The starting design is a 67-residue minibinder against a bacterial thioesterase superfamily protein.

Target sequence: MNDSVQTLPDDQPALRLLPMPRDLNAAGDIFGGWVMSQVDVAGSIAAMRRTRSRVVTVAVNSFVFLQPITTQYLVSFYASVARVGNTSITVDVTVYAETGYENIQIKKVAEATLTYVAVGEEGQKLNIPKD

Starting binder sequence: MSEVERLLEEIGPTRVREKEDGTEYEFRGSEGIEFRLFFRKSNDEETKVAMAKFMEAKIKRYDFELN

Predicted structure:
Amino acid sequence: MNDSVQTLPDDQPALRLLPMPRDLNAAGDIFGGWVMSQVDVAGSIAAMRRTRSRVVTVAVNSFVFLQPITTQYLVSFYASVARVGNTSITVDVTVYAETGYENIQIKKVAEATLTYVAVGEEGQKLNIPKD
Amino acid sequence: MSEVERLLEEIGPTRVREKEDGTEYEFRGSEGIEFRLFFRKSNDEETKVAMAKFMEAKIKRYDFELN
Repeated sequence: MNDSVQTLPDDQPALRLLPMPRDLNAAGDIFGGWVMSQVDVAGSIAAMRRTRSRVVTVAVNSFVFLQPITTQYLVSFYASVARVGNTSITVDVTVYAETGYENIQIKKVAEATLTYVAVGEEGQKLNIPKD
Repeated sequence: MSEVERLLEEIGPTRVREKEDGTEYEFRGSEGIEFRLFFRKSNDEETKVAMAKFMEAKIKRYDFELN
């Protein structure tokens, strides 16, 4: 008996992508760098919407791979703001893969926490708007 | 020397802090930006390599864009 208990979050994903064959490592898995790059893009989208400015990634506070990803998986990245400081903003990102064709299985494949800094056109730190 | 250690050495951390749940690395960037990378004790080497490469690329890109 095969129980698939995971569902996707109800939110809109920041990104939904199919990995390309050139993003495979030697073992045939989509690995490391590709996932981190997309996590960063997803987190920056959530950050920029809150700061209303350019942002720079300044920290990887946590990154955990839970399962490998290969081609043919549809990969979705969900980002939410966890904390807003004076010039910095911390974002949580969760990553899900959908596998299969007729019996889609959903797996959480990674999670991360990243910190961004709001910056202006000259690279100077900006205060983030308060509510 | 492991690949992770080699990568970190090339980036050049300005501070390393051992914490209960892992190790934090700090790096100095241009314009007063400080970069940080935290390795959890539970992170395997493959994940640490990916994280280190990511941080290196981020620091280099930021410095390039300012110059």

All structures and binding effects described here are computed, and it would take experiments to confirm them.

The binder lays its third strand along a target strand, with binder R36 and F38 making backbone hydrogen bonds to target V58 and V60. Just beyond, binder N43 hydrogen-bonds from a loop to the backbone of target F63. The binder's second helix lies alongside, setting M51 and F54 against a mostly nonpolar surface around target M36 and V60. Farther along that helix, binder K58 and E65 form salt bridges with target D40 and R54, respectively.

Each trial makes one or more swaps in the binder and is compared with the baseline, the best design up to that point.

## Trial 1: G32W+Y62R

For binding to the target, G32W+Y62R is predicted to be very harmful. Binder G32, in a loop, only grazes target K125, whereas tryptophan rests on target V119 and K125 and makes a backbone hydrogen bond to the latter. On the second helix, binder Y62 lies against target V56, but arginine finds no steady partner.

The pose shifts, and the binder loses both F38's contact with target N61 and E65's salt bridge to target R54. The new contacts apparently cannot pay for this disruption, though neither swap can be blamed alone.

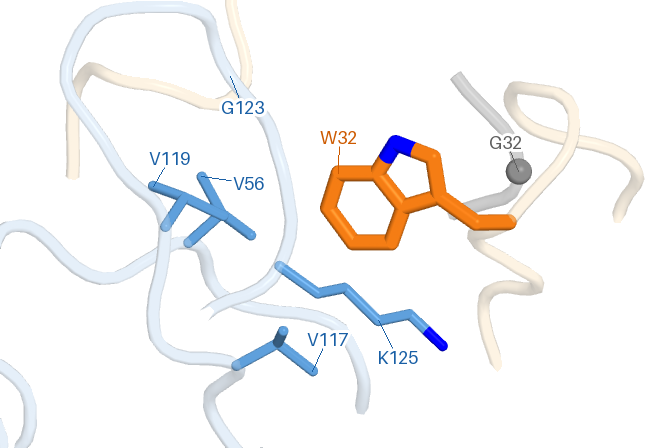
G32W is shown near target V119 and K125, with the old side chain in gray, the new one in orange and target residues in blue. Throughout, dashed lines are the polar contacts of just the one model drawn; a bond that most other predictions lack is treated as absent in the text.

## Trial 2: F35G+F38S

Owing to F35G+F38S, the modelled complex weakens sharply. Both positions are on the binder's third strand. F35 covers target V56, T57 and V58, while glycine merely brushes V58. Serine at 38 keeps the backbone bond to target V60 and the contact with N61. Binder M55 also leaves target A59.

The lost ring at 35 is the more visible cost, and glycine tends to loosen a strand, but the two swaps are not separated here.

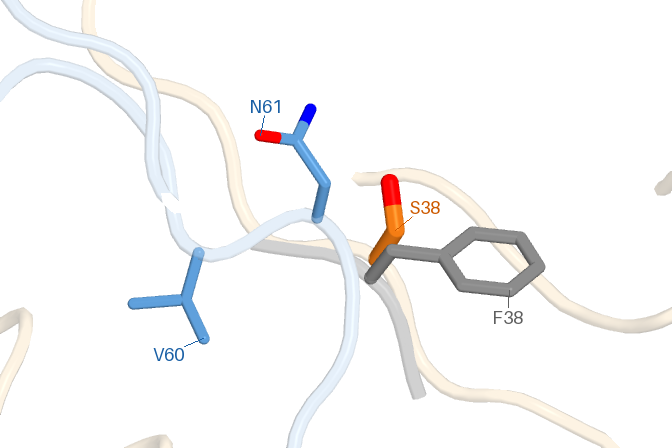
F38S is shown beside target V60 and N61.

## Trial 3: N43V

The predicted outcome for N43V, with the baseline as the point of comparison, is a large loss. The binder's loop asparagine hydrogen-bonds to the backbone of target F63. Valine has no polar side-chain group and hardly reaches that residue. Binder I33 picks up target V117, but this probably cannot replace a bond that secures the end of the strand pairing.

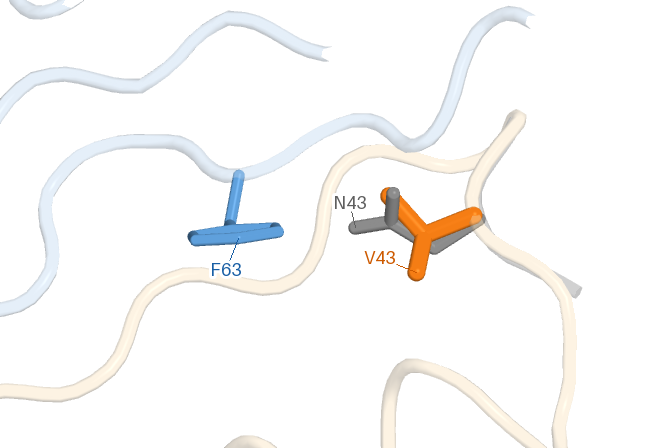
N43V is shown beside target F63.

## Trial 4: M55V+Y62K

M55V+Y62K pushes predicted binding downward. On the binder's second helix, M55 touches target A59 and Y62 touches target V56. Neither replacement holds a steady contact, and the binder adopts a different pose. Valine is shorter than methionine and less suited to a helix, while lysine trades a broad ring for a flexible, charged chain. Either change could be responsible.

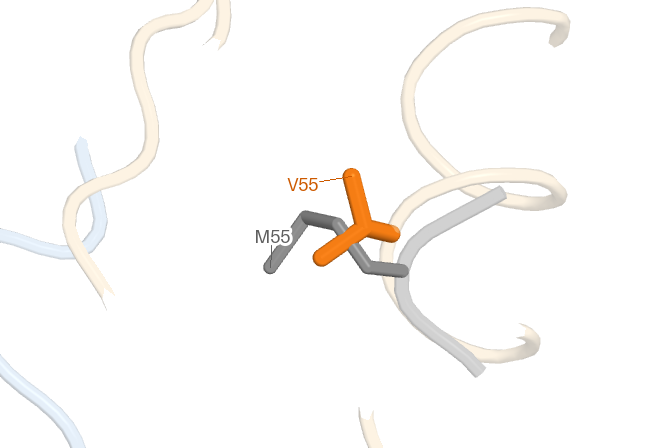
M55V is shown with the old binder laid onto the new pose, and no target residue is close enough to be drawn.

## Trial 5: A50L

Binding with A50L is predicted to improve. Alanine on the binder's second helix only skims target G32, G33 and M36, whereas leucine settles against target G32, M36 and F65. Glycines leave the surface of the target helix open, and a larger nonpolar side chain likely fills space that alanine leaves empty. A50L joins the baseline.

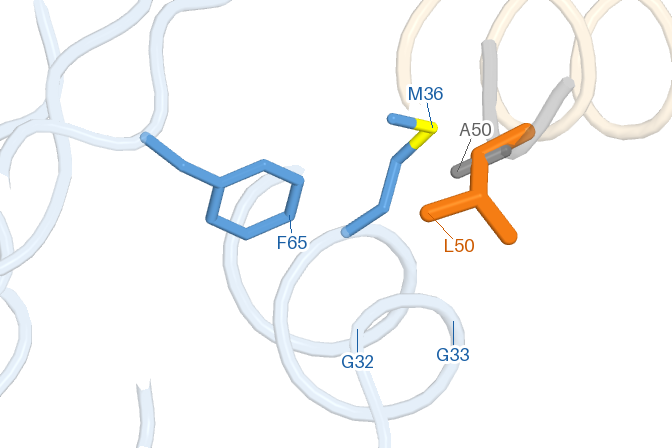
A50L is shown among target G32, G33, M36 and F65.

## Trial 6: F35W

F35W is computed to be very harmful to binding. In the current baseline, binder F35 lies across target V56 and V58. Tryptophan keeps only V58, which binder I33 now also touches. The larger ring covers less of the target, suggesting that shape matters more than bulk at this strand position.

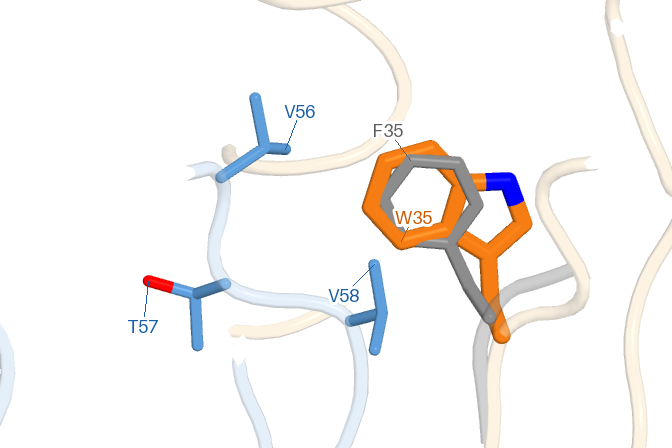
F35W is shown next to target V56, T57 and V58.

## Trial 7: F54Y

With F54Y, the modelled complex weakens greatly. Binder F54 reaches from the second helix to target M36, D40, T57 and V60. Tyrosine keeps M36 and D40, adds S37 and hydrogen-bonds to D40, but it gives up T57 and V60. Binder K58 loses target T57 as well.

The hydroxyl seems to draw the ring toward the target helix and away from the strand. A new hydrogen bond can be a poor trade for a close nonpolar fit.

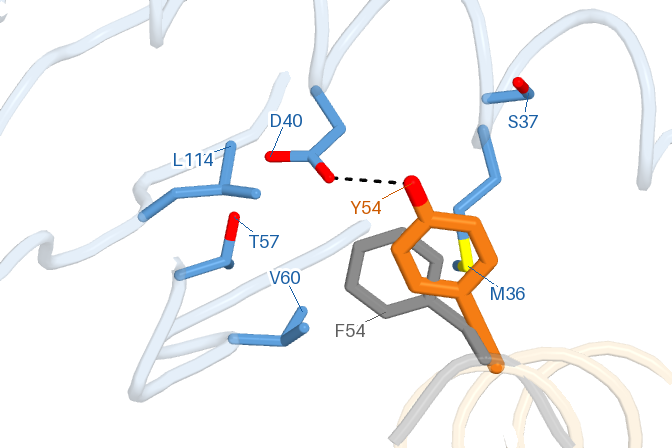
F54Y is shown among target M36, S37, D40, T57 and V60.

## Trial 8: M51L

Against the baseline, the predicted result for M51L is a wash. Methionine and leucine at this helix position both rest against target M36 and F63. They are similar in size and both nonpolar, which seems sufficient here. The baseline keeps M51.

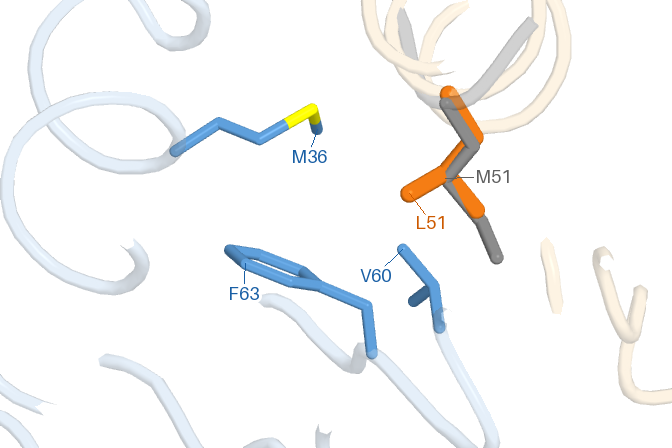
M51L is shown near target M36, V60 and F63.

## Trial 9: L50I

L50I leaves predicted binding about where it is. Isoleucine meets target G32, M36 and F65 just as leucine does, so this patch appears to accept either branching pattern. Binder Y62 loses a hydrogen bond that it makes in the baseline to the backbone of target G123, at no evident cost. L50 stays.

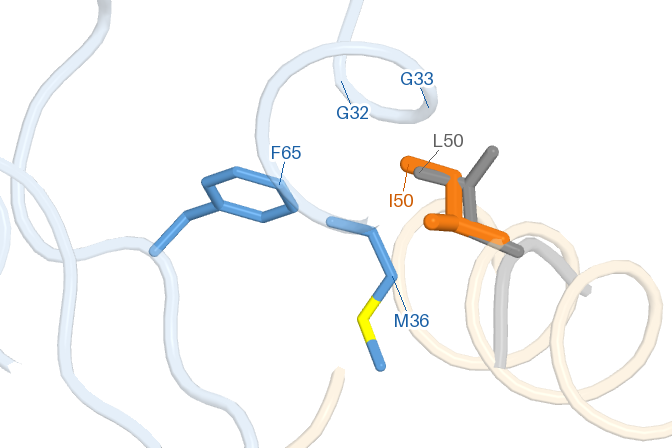
L50I is shown with target G32, G33, M36 and F65.

## Trial 10: F54I

Modelled binding with F54I worsens markedly. Isoleucine retains target M36 and D40 but loses T57 and V60, and a new contact between binder F35 and target T57 does not compensate. Tyrosine loses the same strand residues, which suggests that phenylalanine's value lies in spanning the target's helix and strand. Nonpolar character alone seems insufficient.

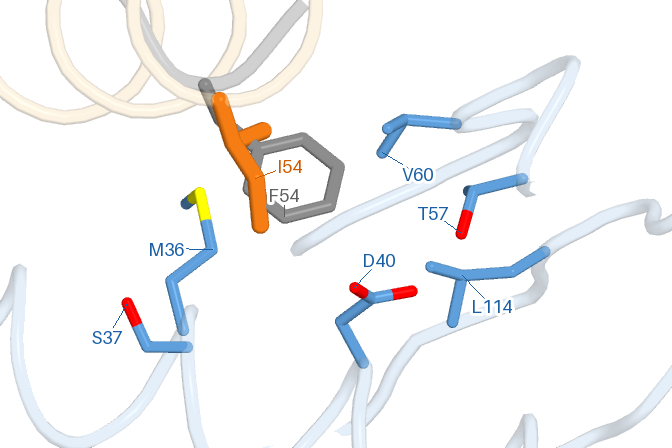
F54I is shown among target M36, D40, T57 and V60.

## Trial 11: I33E+R36S

For predicted binding, I33E+R36S is inconsequential. Both swaps are on the binder's third strand. I33 touches target V117 and K125, while glutamate has no lasting contact, and binder Y62 again loses its bond to target G123. Serine at 36 preserves the hydrogen bonds to target V58 and V60, which need only the main chain. Unless opposing effects cancel, neither original side chain contributes much. The baseline is unchanged.

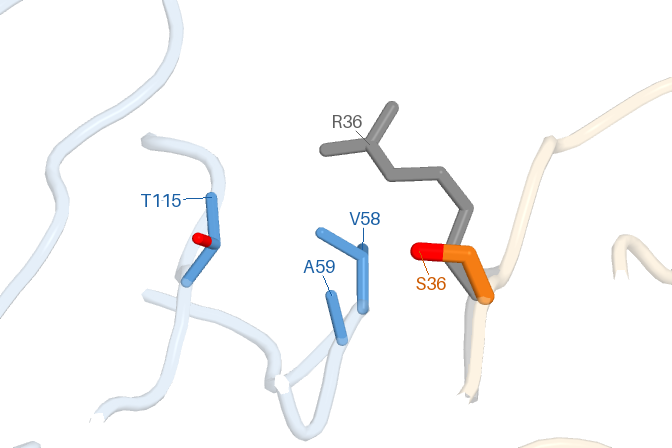
R36S is shown near target V58, A59 and T115.

## Trial 12: M51L+E65M

Owing to M51L+E65M, the complex is predicted to strengthen. Leucine at 51 keeps methionine's contacts with target M36 and F63. Near the end of the binder's second helix, E65 gives up its salt bridge to target R54, and methionine instead lies against target R54, V56 and G123. Binder I33 gains target V58, while binder L50 loses target F65.

Since M51L alone makes little difference in trial 8, E65M is the likely source of the gain. An exposed salt bridge competes with water and may be worth less than covering a valine and the hydrocarbon part of an arginine. Both swaps enter the baseline.

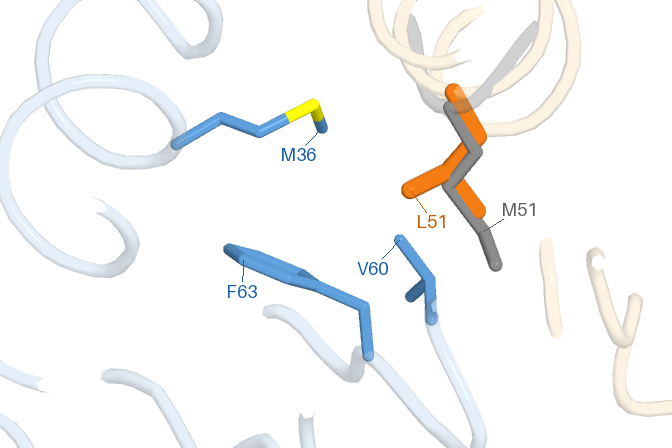
M51L is shown beside target M36, V60 and F63.

## Trial 13: L51K+F54G

The computed outcome for L51K+F54G is a heavy loss against the baseline. The variant cannot be placed on the target with confidence, so its contacts are unknown. In the baseline, binder L51 and F54 together cover target M36, D40, T57, V60 and F63. Adding a charge to this largely nonpolar patch while removing the ring plausibly dismantles the center of the interface, and glycine may also destabilize the binder's helix.

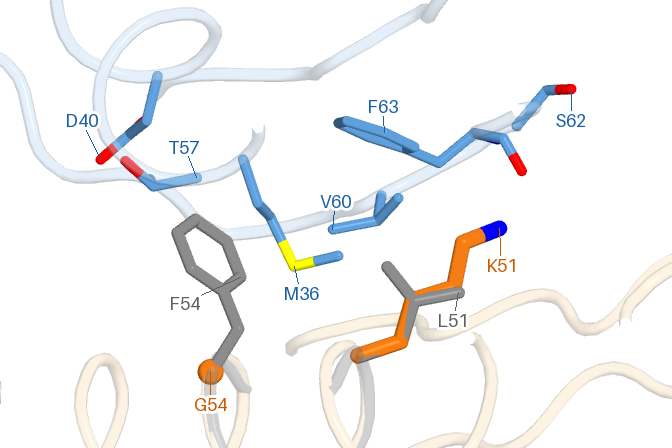
L51K+F54G is shown laid onto the earlier design's pose, near target M36, D40, T57, V60 and F63.

## Trial 14: M65Q

M65Q moves predicted binding downward. Binder M65 contacts target R54, V56 and G123, but glutamine only grazes R54. Binder I33 loses target V58 and binder L66 loses target G123, although binder L50 regains target F65. Glutamine is about as long as methionine, so the result supports the idea that this spot favors a nonpolar side chain over a polar one.

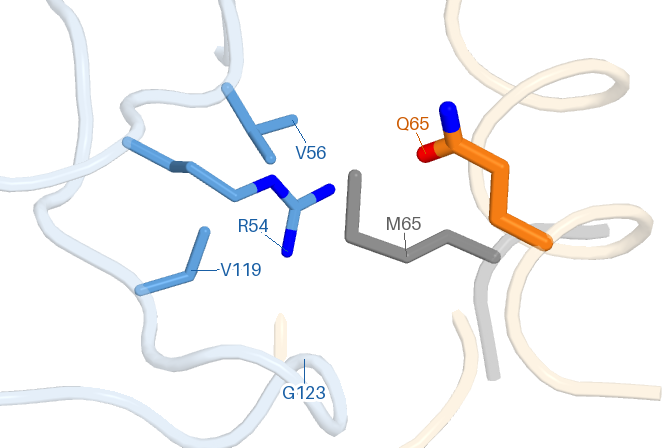
M65Q is shown near target R54, V56, V119 and G123.

## Trial 15: I33F+N43M

Binding with I33F+N43M is predicted to worsen substantially. Phenylalanine at binder position 33 keeps isoleucine's contacts with target V58 and K125 and adds V117 and V119. Methionine at 43 loses the hydrogen bond to the backbone of target F63 and scarcely meets that residue. Binder M65 loses target V56, while binder L50 gains target F65.

The result echoes N43V, making the missing hydrogen bond a likely cause, though the effect of I33F alone is unknown.

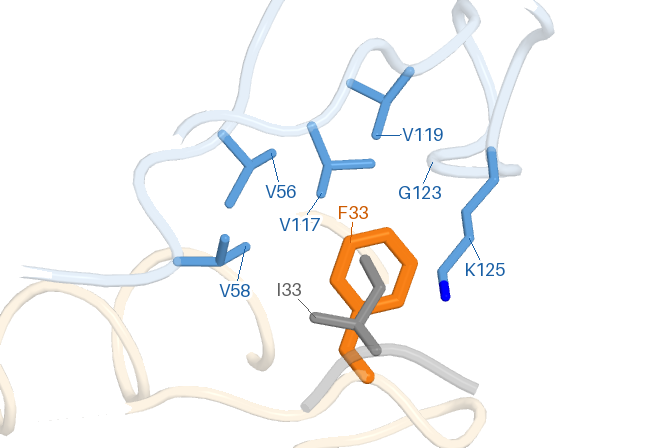
I33F is shown among target V58, V117, V119 and K125.

## Trial 16: R36S+L50I

R36S+L50I has little consequence for computed binding. Serine maintains the binder strand's backbone bonds to target V58 and V60. On the binder helix, leucine touches target G32, G33 and M36, and isoleucine exchanges G33 for F65. This fits the earlier tolerance at both positions, and neither swap is kept.

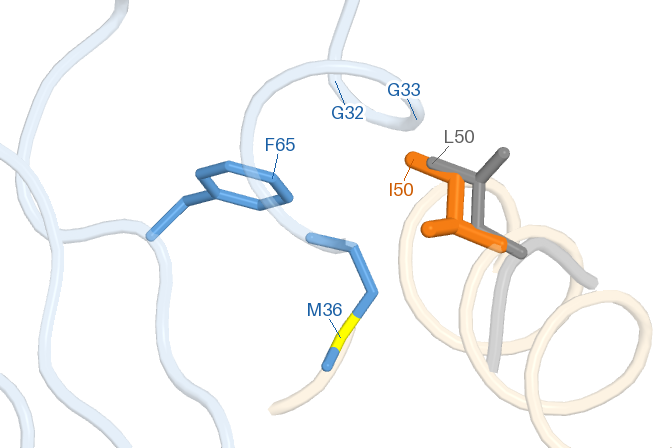
L50I is shown against target G32, G33, M36 and F65.

## Trial 17: R40D

With R40D, the modelled complex holds together about as before. Binder R40, on the third strand, lightly brushes target S62 and V64, and aspartate sits more closely against V64. Reversing the charge changes little, probably because neither side chain forms a salt bridge with the target. R40 remains.

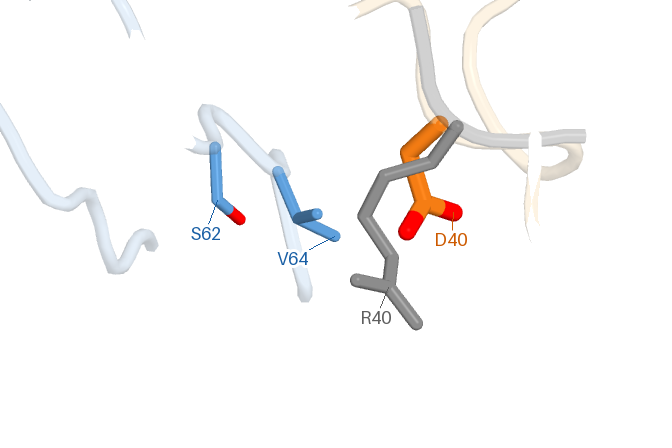
R40D is shown beside target S62 and V64.

## Trial 18: F35Y

Relative to the baseline, F35Y is a predicted loss. Both rings at this binder strand position rest on target V58, so the contacts do not explain the difference. The hydroxyl may be awkward to accommodate near a nonpolar surface. Together with F35W, the result suggests a narrow preference for phenylalanine.

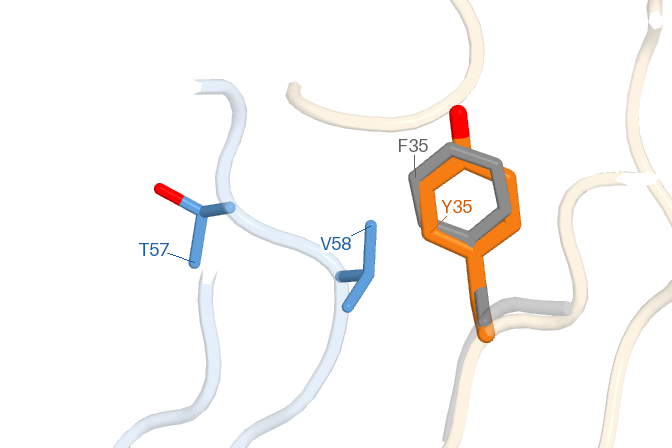
F35Y is shown next to target T57 and V58.

## Trial 19: R36S

R36S moves predicted binding neither up nor down to any real degree. The binder's backbone bonds to target V58 and V60 persist with serine. Tested alone, the swap supports what trials 11 and 16 suggest: this position contributes through its main chain. The baseline keeps R36.

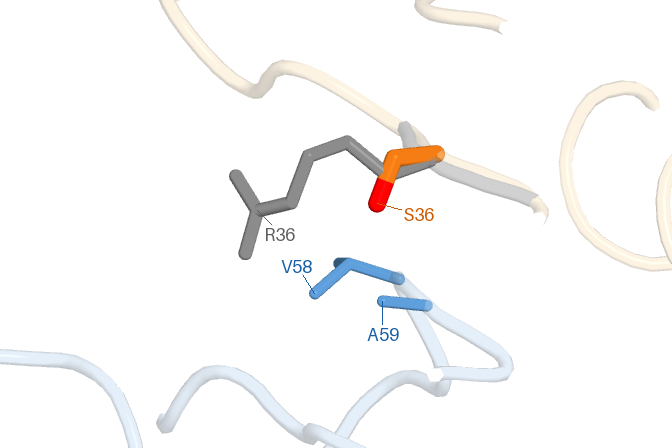
R36S is shown near target V58 and A59.

## The best design

The best design comes from trial 12 and carries A50L+M51L+E65M. It has a confidently modelled interface and is predicted to bind far better than the starting design.

Final binder sequence: MSEVERLLEEIGPTRVREKEDGTEYEFRGSEGIEFRLFFRKSNDEETKVLLAKFMEAKIKRYDFMLN

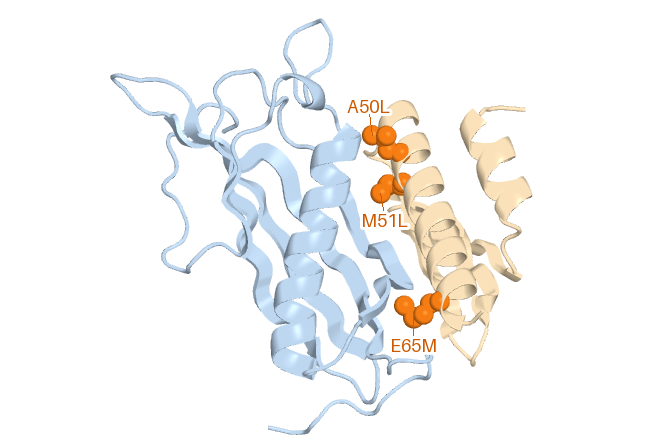
The whole final complex is shown with the target in pale blue, the binder in pale orange and the side chains that differ from the start as orange spheres.

## What this target wants

The predictions favor a binder strand paired with target V58 and V60, followed by an asparagine at binder position 43 that bonds to the backbone of target F63. They favor phenylalanine at binder position 35, over target V58, and at 54, spanning target M36, D40, T57 and V60.

Along the binder helix, they favor medium-sized nonpolar side chains: leucine or isoleucine at 50 against target G32 and M36, leucine or methionine at 51 against target M36 and F63, and methionine at 65 against target R54, V56 and G123. Binder M55 and Y62 are sensible to retain, although they are only changed in paired swaps. The salt bridge from binder K58 to target D40 persists but is untested. Binder positions 36 and 40, and probably 33, leave room for variation.

The predictions argue against replacing either key phenylalanine, even with another aromatic residue, and against a nonpolar residue at 43 or a polar one at 65. They also discourage accepting a new contact or hydrogen bond at the expense of the existing fit across the target's helix and strand.